Client: Which surface of the target does the binder cover?

Consultant: The target is CcmA from Spirochaetia, a protein involved in cell shape determination. The surface lies near the start of the chain shown, where strands and short loops mix hydrophobic and polar side chains.

Client: Here is the target sequence: MQLTTILSEDIRFRGNLKFDHTLRINGSFQGTIQSTGELIIGADGKVEADIKTESMQLEGDLTGNVIAGKRISLRRTARMHGDLRCQELEIEAGSKFTGSCIMDNP

And here is the starting design, a minibinder of 63 residues: DKNGLYQLVIKIIFVEEDEDGEEEEYVILLIFEGSYSDKEEFEENRKGAEKFVKEAEEQYRNQ

In silico complex, binder last:
Amino acid sequence: MQLTTILSEDIRFRGNLKFDHTLRINGSFQGTIQSTGELIIGADGKVEADIKTESMQLEGDLTGNVIAGKRISLRRTARMHGDLRCQELEIEAGSKFTGSCIMDNP
Amino acid sequence: DKNGLYQLVIKIIFVEEDEDGEEEEYVILLIFEGSYSDKEEFEENRKGAEKFVKEAEEQYRNQ
């Protein structure tokens, strides 16, 4: 069963977050995120965190370092500041990325 | 002075049943923990957590 949980845009958290399904963050988060699933940061999302996940799709603002087991996708509205590590990196025209990316090869 | 004394821990657990309603599985979707030294920050995170839990429960019941 595949579930997507949403942090709505007026929710603000600071702390340590763990999940194993799909989580969409449309609000604000600061701290650490550890997941075995997919993290989606919506266009209104503002995240400042160190992230370890399987896959990530960024549509909003992210500051921090990301380690993804598979894929990181920067959508056209994305603003990424920090370092990325993943197997695949997709960058759509319009996205802004400042930092470095190390791409692991299986 | 209560620096780092306010703690918030949230575990969201959904129960999954089959068509007959006999098989129950507990799925832990999310664990959140936070430690706060400022009571206002704790209250803000607690209110956000309550809203999130309510919204997540609604989404689970709606599919």
């Amino acid at each position: 069963m595949q579930l997507t949980t949403i942090l709505s845009e007026d929710i603000r958290f600071r702390g340590n977050l763990k999940f194993d399904h799909t989580l969409r963050i449309n609000g604000s988060f600061q701290g650490t995120i550890q997941s075995t699933g997919e993290l989606i940061i919506g266009a209104d999302g503002k995240v400042e965190a160190d992230i370890k996940t399987e896959s990530m799709q960024l549509e909003g603002d992210l500051t921090g370092n990301v380690i993804a087991g598979k894929r990181i996708s920067l959508r056209r509205t994305a603003r990424m500041h920090g370092d990325l590590r993943c197997q695949e990196l997709e960058i759509e025209a319009g996205s802004k990325f400042t930092g470095s990316c190390i791409m692991d090869n299986p | 002075d209560k620096n780092g004394l306010y703690q918030l821990v949230i575990k969201i657990i959904f129960v999954e049943e089959d068509e007959d309603g006999e098989e129950e599985e507990y799925v832990i979707l999310l664990i959140f923990e936070g430690s706060y030294s400022d009571k206002e920050e704790f209250e803000e995170n607690r209110k956000g957590a309550e809203k999130f839990v309510k919204e997540a429960e609604e989404q689970y019941r709606n599919q």

How should I read the outcomes?

Consultant: Every structure and every effect on binding here is computed rather than measured. Each step makes one or more swaps in the best design so far, the template, and is judged against it.

Client: What happens with L30F/G48K?

Consultant: The predicted effect is negative. The swaps put an aromatic ring on the binder's second strand and a long, charged side chain on its helix. Neither the starting design nor this variant can be placed reliably on the target, so there are no contacts to explain the loss. The starting design remains the template.

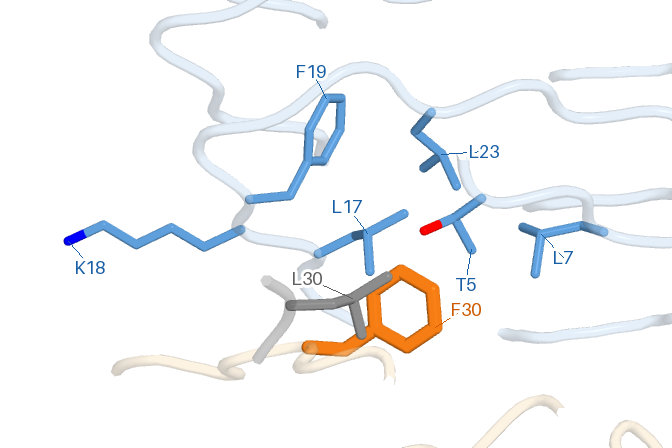
L30F is shown with the old side chain in gray, the new one in orange, and target residues including Leu17, Lys18 and Phe19 in blue. Dashes in these pictures mark polar contacts in a single prediction; the text goes by what most predictions agree on, which may be fewer bonds.

Client: And G48F on its own?

Consultant: Predicted binding is essentially unchanged. Phenylalanine adds a large hydrophobic surface to the helix, but the binder's position on the target stays uncertain. The template keeps Gly48.

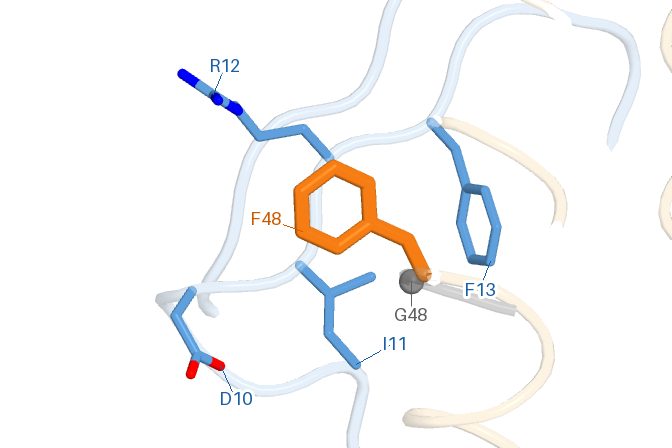
G48F is shown with target Asp10, Ile11, Arg12 and Phe13.

Client: What about Q7T, in the first strand?

Consultant: It is predicted to be harmless, but no help. Threonine generally suits strands, yet no dependable binding arrangement emerges, and the swap is dropped.

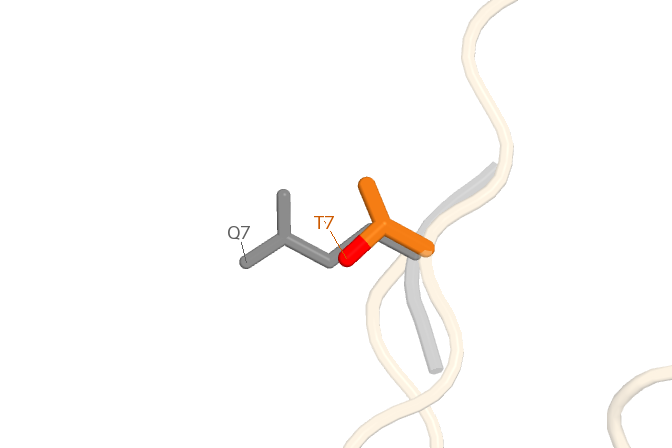
Q7T is shown with no target residue close enough to draw.

Client: How does L29N fare?

Consultant: The predicted effect is neutral. A hydrophobic side chain on the second strand becomes a polar amide, with still no well-defined interface to interpret. Leu29 stays.

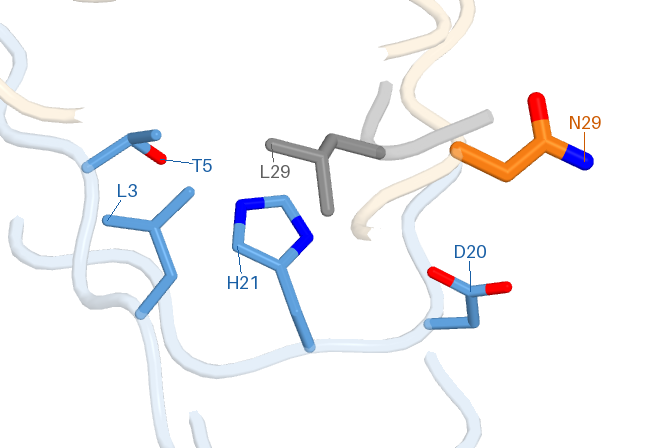
L29N is shown with target Leu3, Thr5, Asp20 and His21.

Client: What does E33D/N45Q do?

Consultant: This step is expected to enhance affinity, and the binder now takes up a well-defined position. Its Asp33, on the second strand, pairs backbone to backbone with target Asn16 and also hydrogen-bonds to it through the side chain. Its Gln45, on the helix, hydrogen-bonds to the backbone of target Arg12 and Arg14 and rests against Phe13.

The shorter acid and longer amide may each have a suitable reach for this target strand, though the credit cannot be divided between them. Both swaps enter the template.

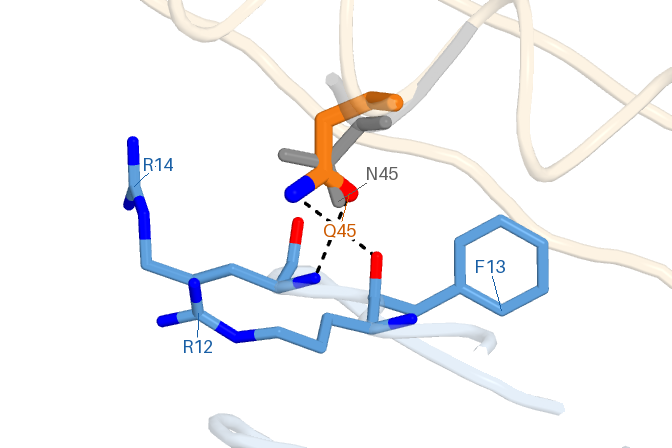
N45Q is shown with target Arg12, Phe13 and Arg14.

Client: What follows from F32N, on the second strand?

Consultant: The variant is predicted to bind far more weakly. Binder Phe32 lies against target Phe13, Arg14, Gly15, Asn16, Leu17 and Phe29, whereas with asparagine the binder has no reliable placement. Target Gly15 has no side chain, which probably leaves room for a ring among hydrophobic neighbours, a space that a small amide would fill poorly. Phe32 is retained.

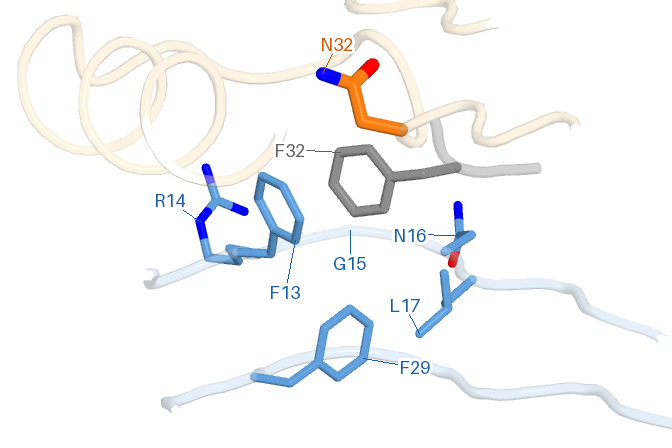
F32N is laid onto the earlier design's pose, with target residues including Phe13, Gly15, Leu17 and Phe29.

Client: And Q45R/A49V, both in the helix?

Consultant: Together they are predicted to be very harmful. In the template, Gln45 hydrogen-bonds to the target backbone, and both it and Ala49 touch target Phe13. After the swaps, the modelled complex becomes uncertain. Arginine may lose the amide's bonding pattern while bringing positive charge near target Arg12 and Arg14, or the branched valine may crowd Phe13. Neither swap is kept.

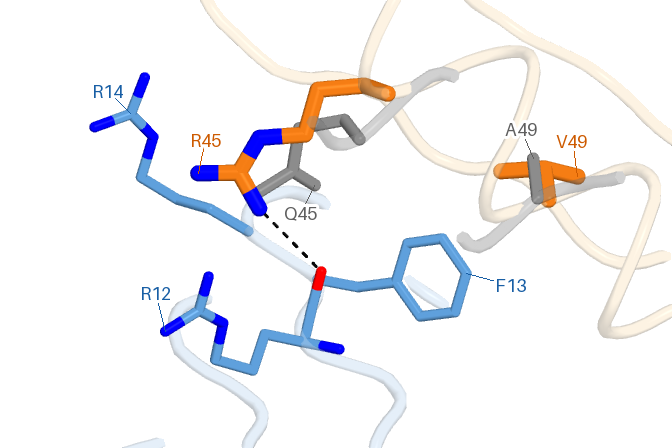
Q45R/A49V is shown with target Arg12, Phe13 and Arg14.

Client: Further along the helix, what about E55P?

Consultant: It is expected to reduce affinity sharply. Binder Glu55 hydrogen-bonds to Ser8 in a target loop, while the proline variant has no trustworthy interface. Proline cannot make that side-chain bond and tends to break helices, so the damage may extend to neighbouring contacts. The template keeps Glu55.

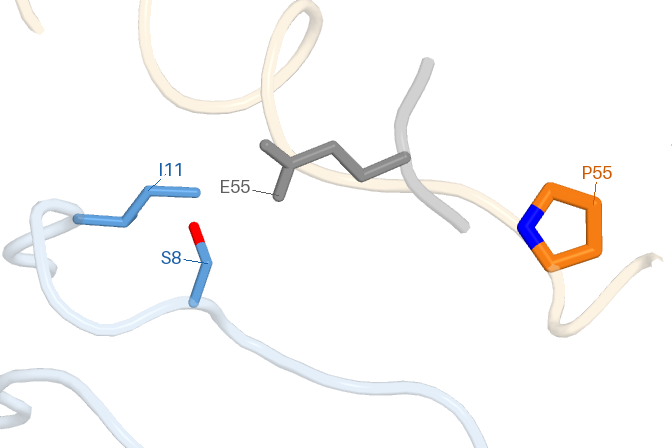
E55P is laid onto the earlier design's pose, with target Ser8 and Ile11.

Client: How does Y36E/F52A compare with the template?

Consultant: The predicted effect is strongly negative. Binder Tyr36, on the second strand, lies against target Arg14 and hydrogen-bonds to its backbone. Binder Phe52, on the helix, covers target Thr5, Ile6, Leu7 and Phe13. With both rings gone, the binder no longer docks convincingly. Lost packing is a likely cause, but either swap could be responsible, and both are discarded.

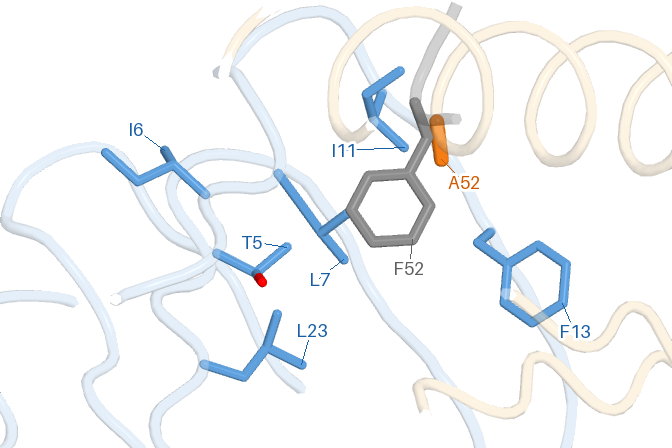
F52A is shown with target residues including Thr5, Ile6, Leu7 and Phe13.

Client: What does G48F do on the current template?

Consultant: Here the design is predicted to bind much more tightly. Binder Gly48 only grazes target Ile11 and Phe13, whereas Phe48 settles against Ile11, Arg12 and Phe13. The ring seems to fill a gap over a largely hydrophobic patch, although binder Phe52 gives up its contact with target Ile6.

The same swap makes no difference in the starting design, which suggests that the ring pays off only once E33D/N45Q has positioned the binder. Phe48 joins the template.

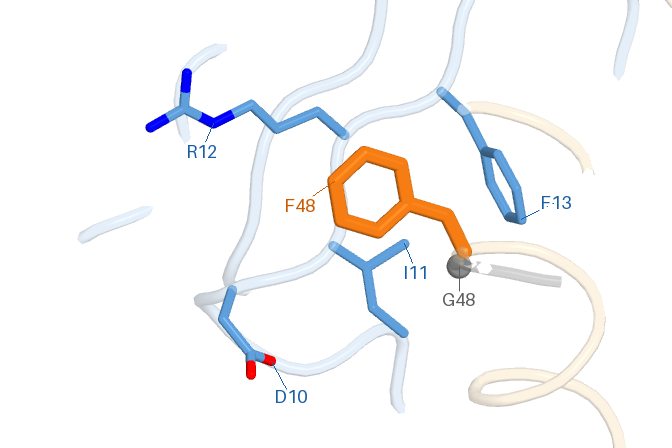
G48F is shown beside target Asp10, Ile11, Arg12 and Phe13.

Client: Back on the second strand, what about I28A?

Consultant: It is predicted to be very helpful. Binder Ile28 touches target Leu3 and His21, and alanine keeps only His21. Meanwhile, target Leu3 gains a contact with binder Val27 and loses one with binder Gln63. Trimming a bulky side chain may let the strand sit more comfortably beside the target loop, but the contacts alone do not account for so large a gain. Ala28 is carried forward.

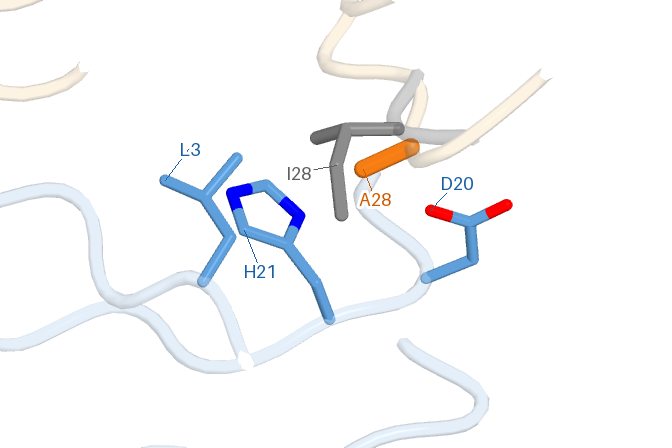
I28A is shown with target Leu3, Asp20 and His21.

Client: And A28P at that same position?

Consultant: That is expected to reduce affinity greatly. Pro28 loses target His21 and finds no lasting partner, and the surrounding contacts shift. Binder Phe14 and Val27 leave target Leu3, and binder Tyr26 loses its hydrogen bond to target Asp20. In exchange, binder Ile10 meets target Phe13, while binder Leu29 touches target Leu3 and makes a backbone hydrogen bond to His21.

Proline restricts the backbone and lacks an amide hydrogen, so it probably distorts the strand more than the new contacts can repay. Ala28 stays.

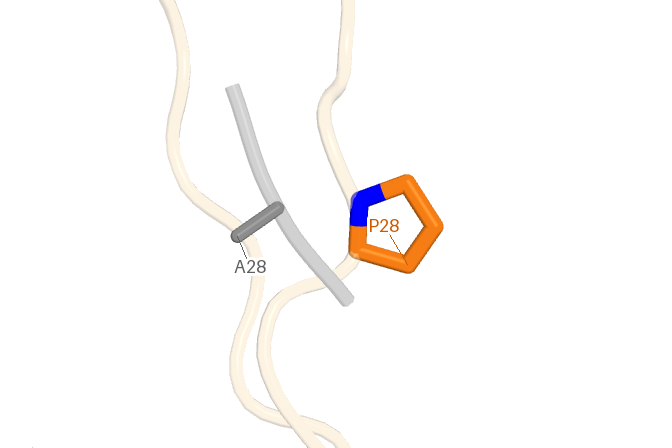
A28P is shown with the old binder laid onto the new pose and no target residue close enough to draw.

Client: What is the effect of E25K?

Consultant: Predicted affinity hardly moves. Neither glutamate nor lysine at this second-strand position has a persistent contact with the target, which probably explains why reversing the charge matters so little. The template is unchanged.

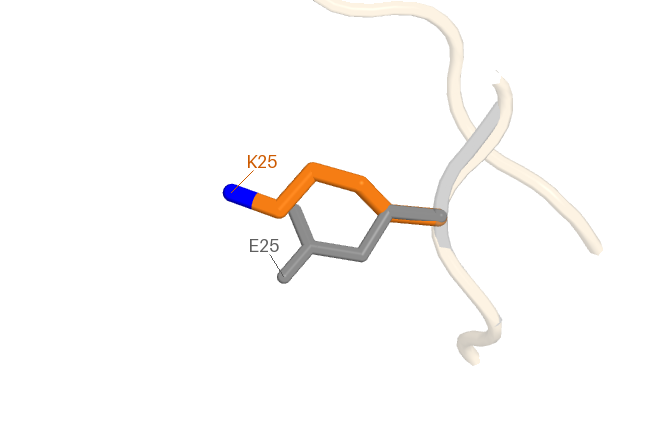
E25K is shown with no target residue within drawing distance.

Client: And S35E?

Consultant: The variant is predicted to bind much more weakly. Serine and glutamate at this second-strand position both make a backbone hydrogen bond to target Arg14, so the contacts do not explain the loss. The added bulk or charge might unsettle the binder locally, but that is conjecture. Ser35 is retained.

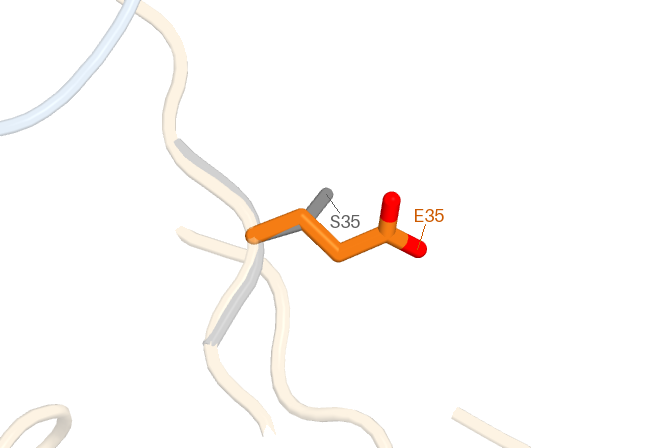
S35E is shown with no target residue near enough to include.

Client: How about E40K, in the helix?

Consultant: The predicted effect is neutral. Neither side chain engages the target steadily, and both suit a helix, so there seems little to gain or lose. The template keeps Glu40.

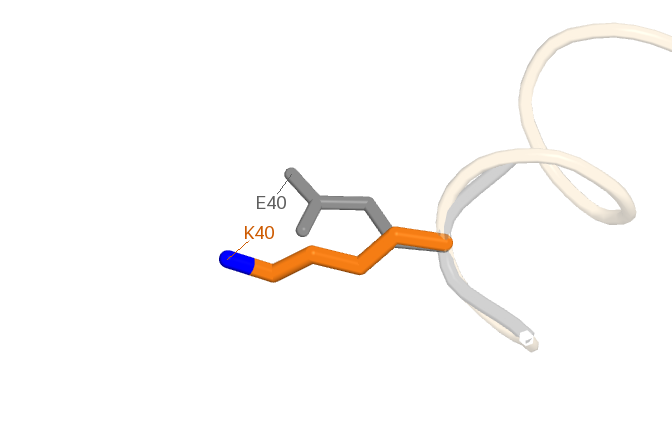
E40K is shown with no target residue close enough to draw.

Client: What happens with Y26K?

Consultant: It is predicted to be harmless, without a gain. Binder Tyr26, on the second strand, hydrogen-bonds to target Asp20, which lysine only brushes despite its opposite charge. Binder Val27 also loses target Leu3. Neither contact therefore appears essential, and the swap is not adopted.

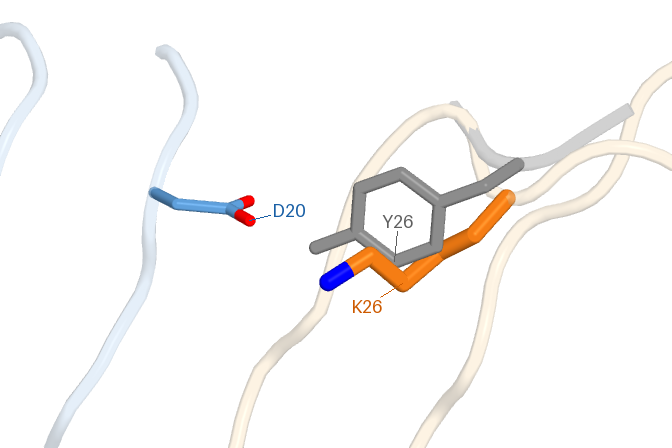
Y26K is shown with target Asp20.

Client: Which design is best overall?

Consultant: The one carrying I28A/E33D/N45Q/G48F. It has a confidently modelled interface and is predicted to bind far more tightly than the starting design. Its sequence is: DKNGLYQLVIKIIFVEEDEDGEEEEYVALLIFDGSYSDKEEFEEQRKFAEKFVKEAEEQYRNQ

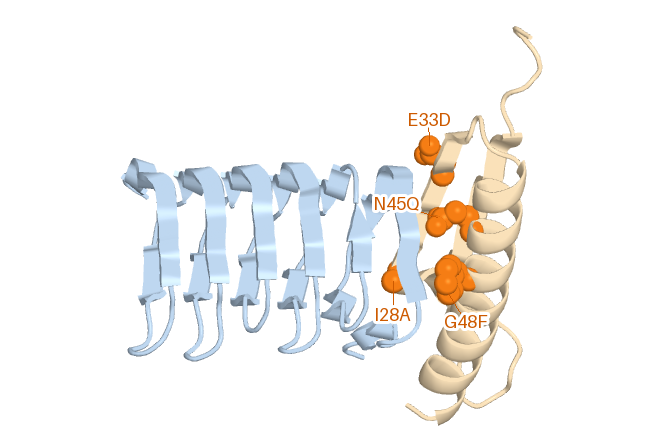
The whole final complex is shown with the target in pale blue, the binder in pale orange, and the side chains that differ from the start as orange spheres.

Client: So what does this target want from a binder?

Consultant: The predictions favor a strand that pairs with the target's backbone, beside a helix that covers its hydrophobic side chains. On the strand, binder Leu29, Ile31 and Asp33 pair with target Asp20, Lys18 and Asn16, and binder Leu30 covers target Leu17 and Phe19. The favored side chains there are an aromatic ring at 32, a small alanine at 28, and serine over glutamate at 35.

On the helix, the predictions favor a ring at 48 over target Ile11 and Phe13, and an amide at 45 that reaches the target backbone, though the gain from Gln45 is shared with Asp33. The binder's small Ala49 and aromatic Tyr36 and Phe52 also look worth keeping, on the evidence of paired swaps only.

The swaps at binder positions 25, 26 and 40 make little predicted difference. What the predictions warn against is proline in the contacting strand or helix, stripping the interface of its central rings, and enlarging positions 45 and 49 together beside target Phe13.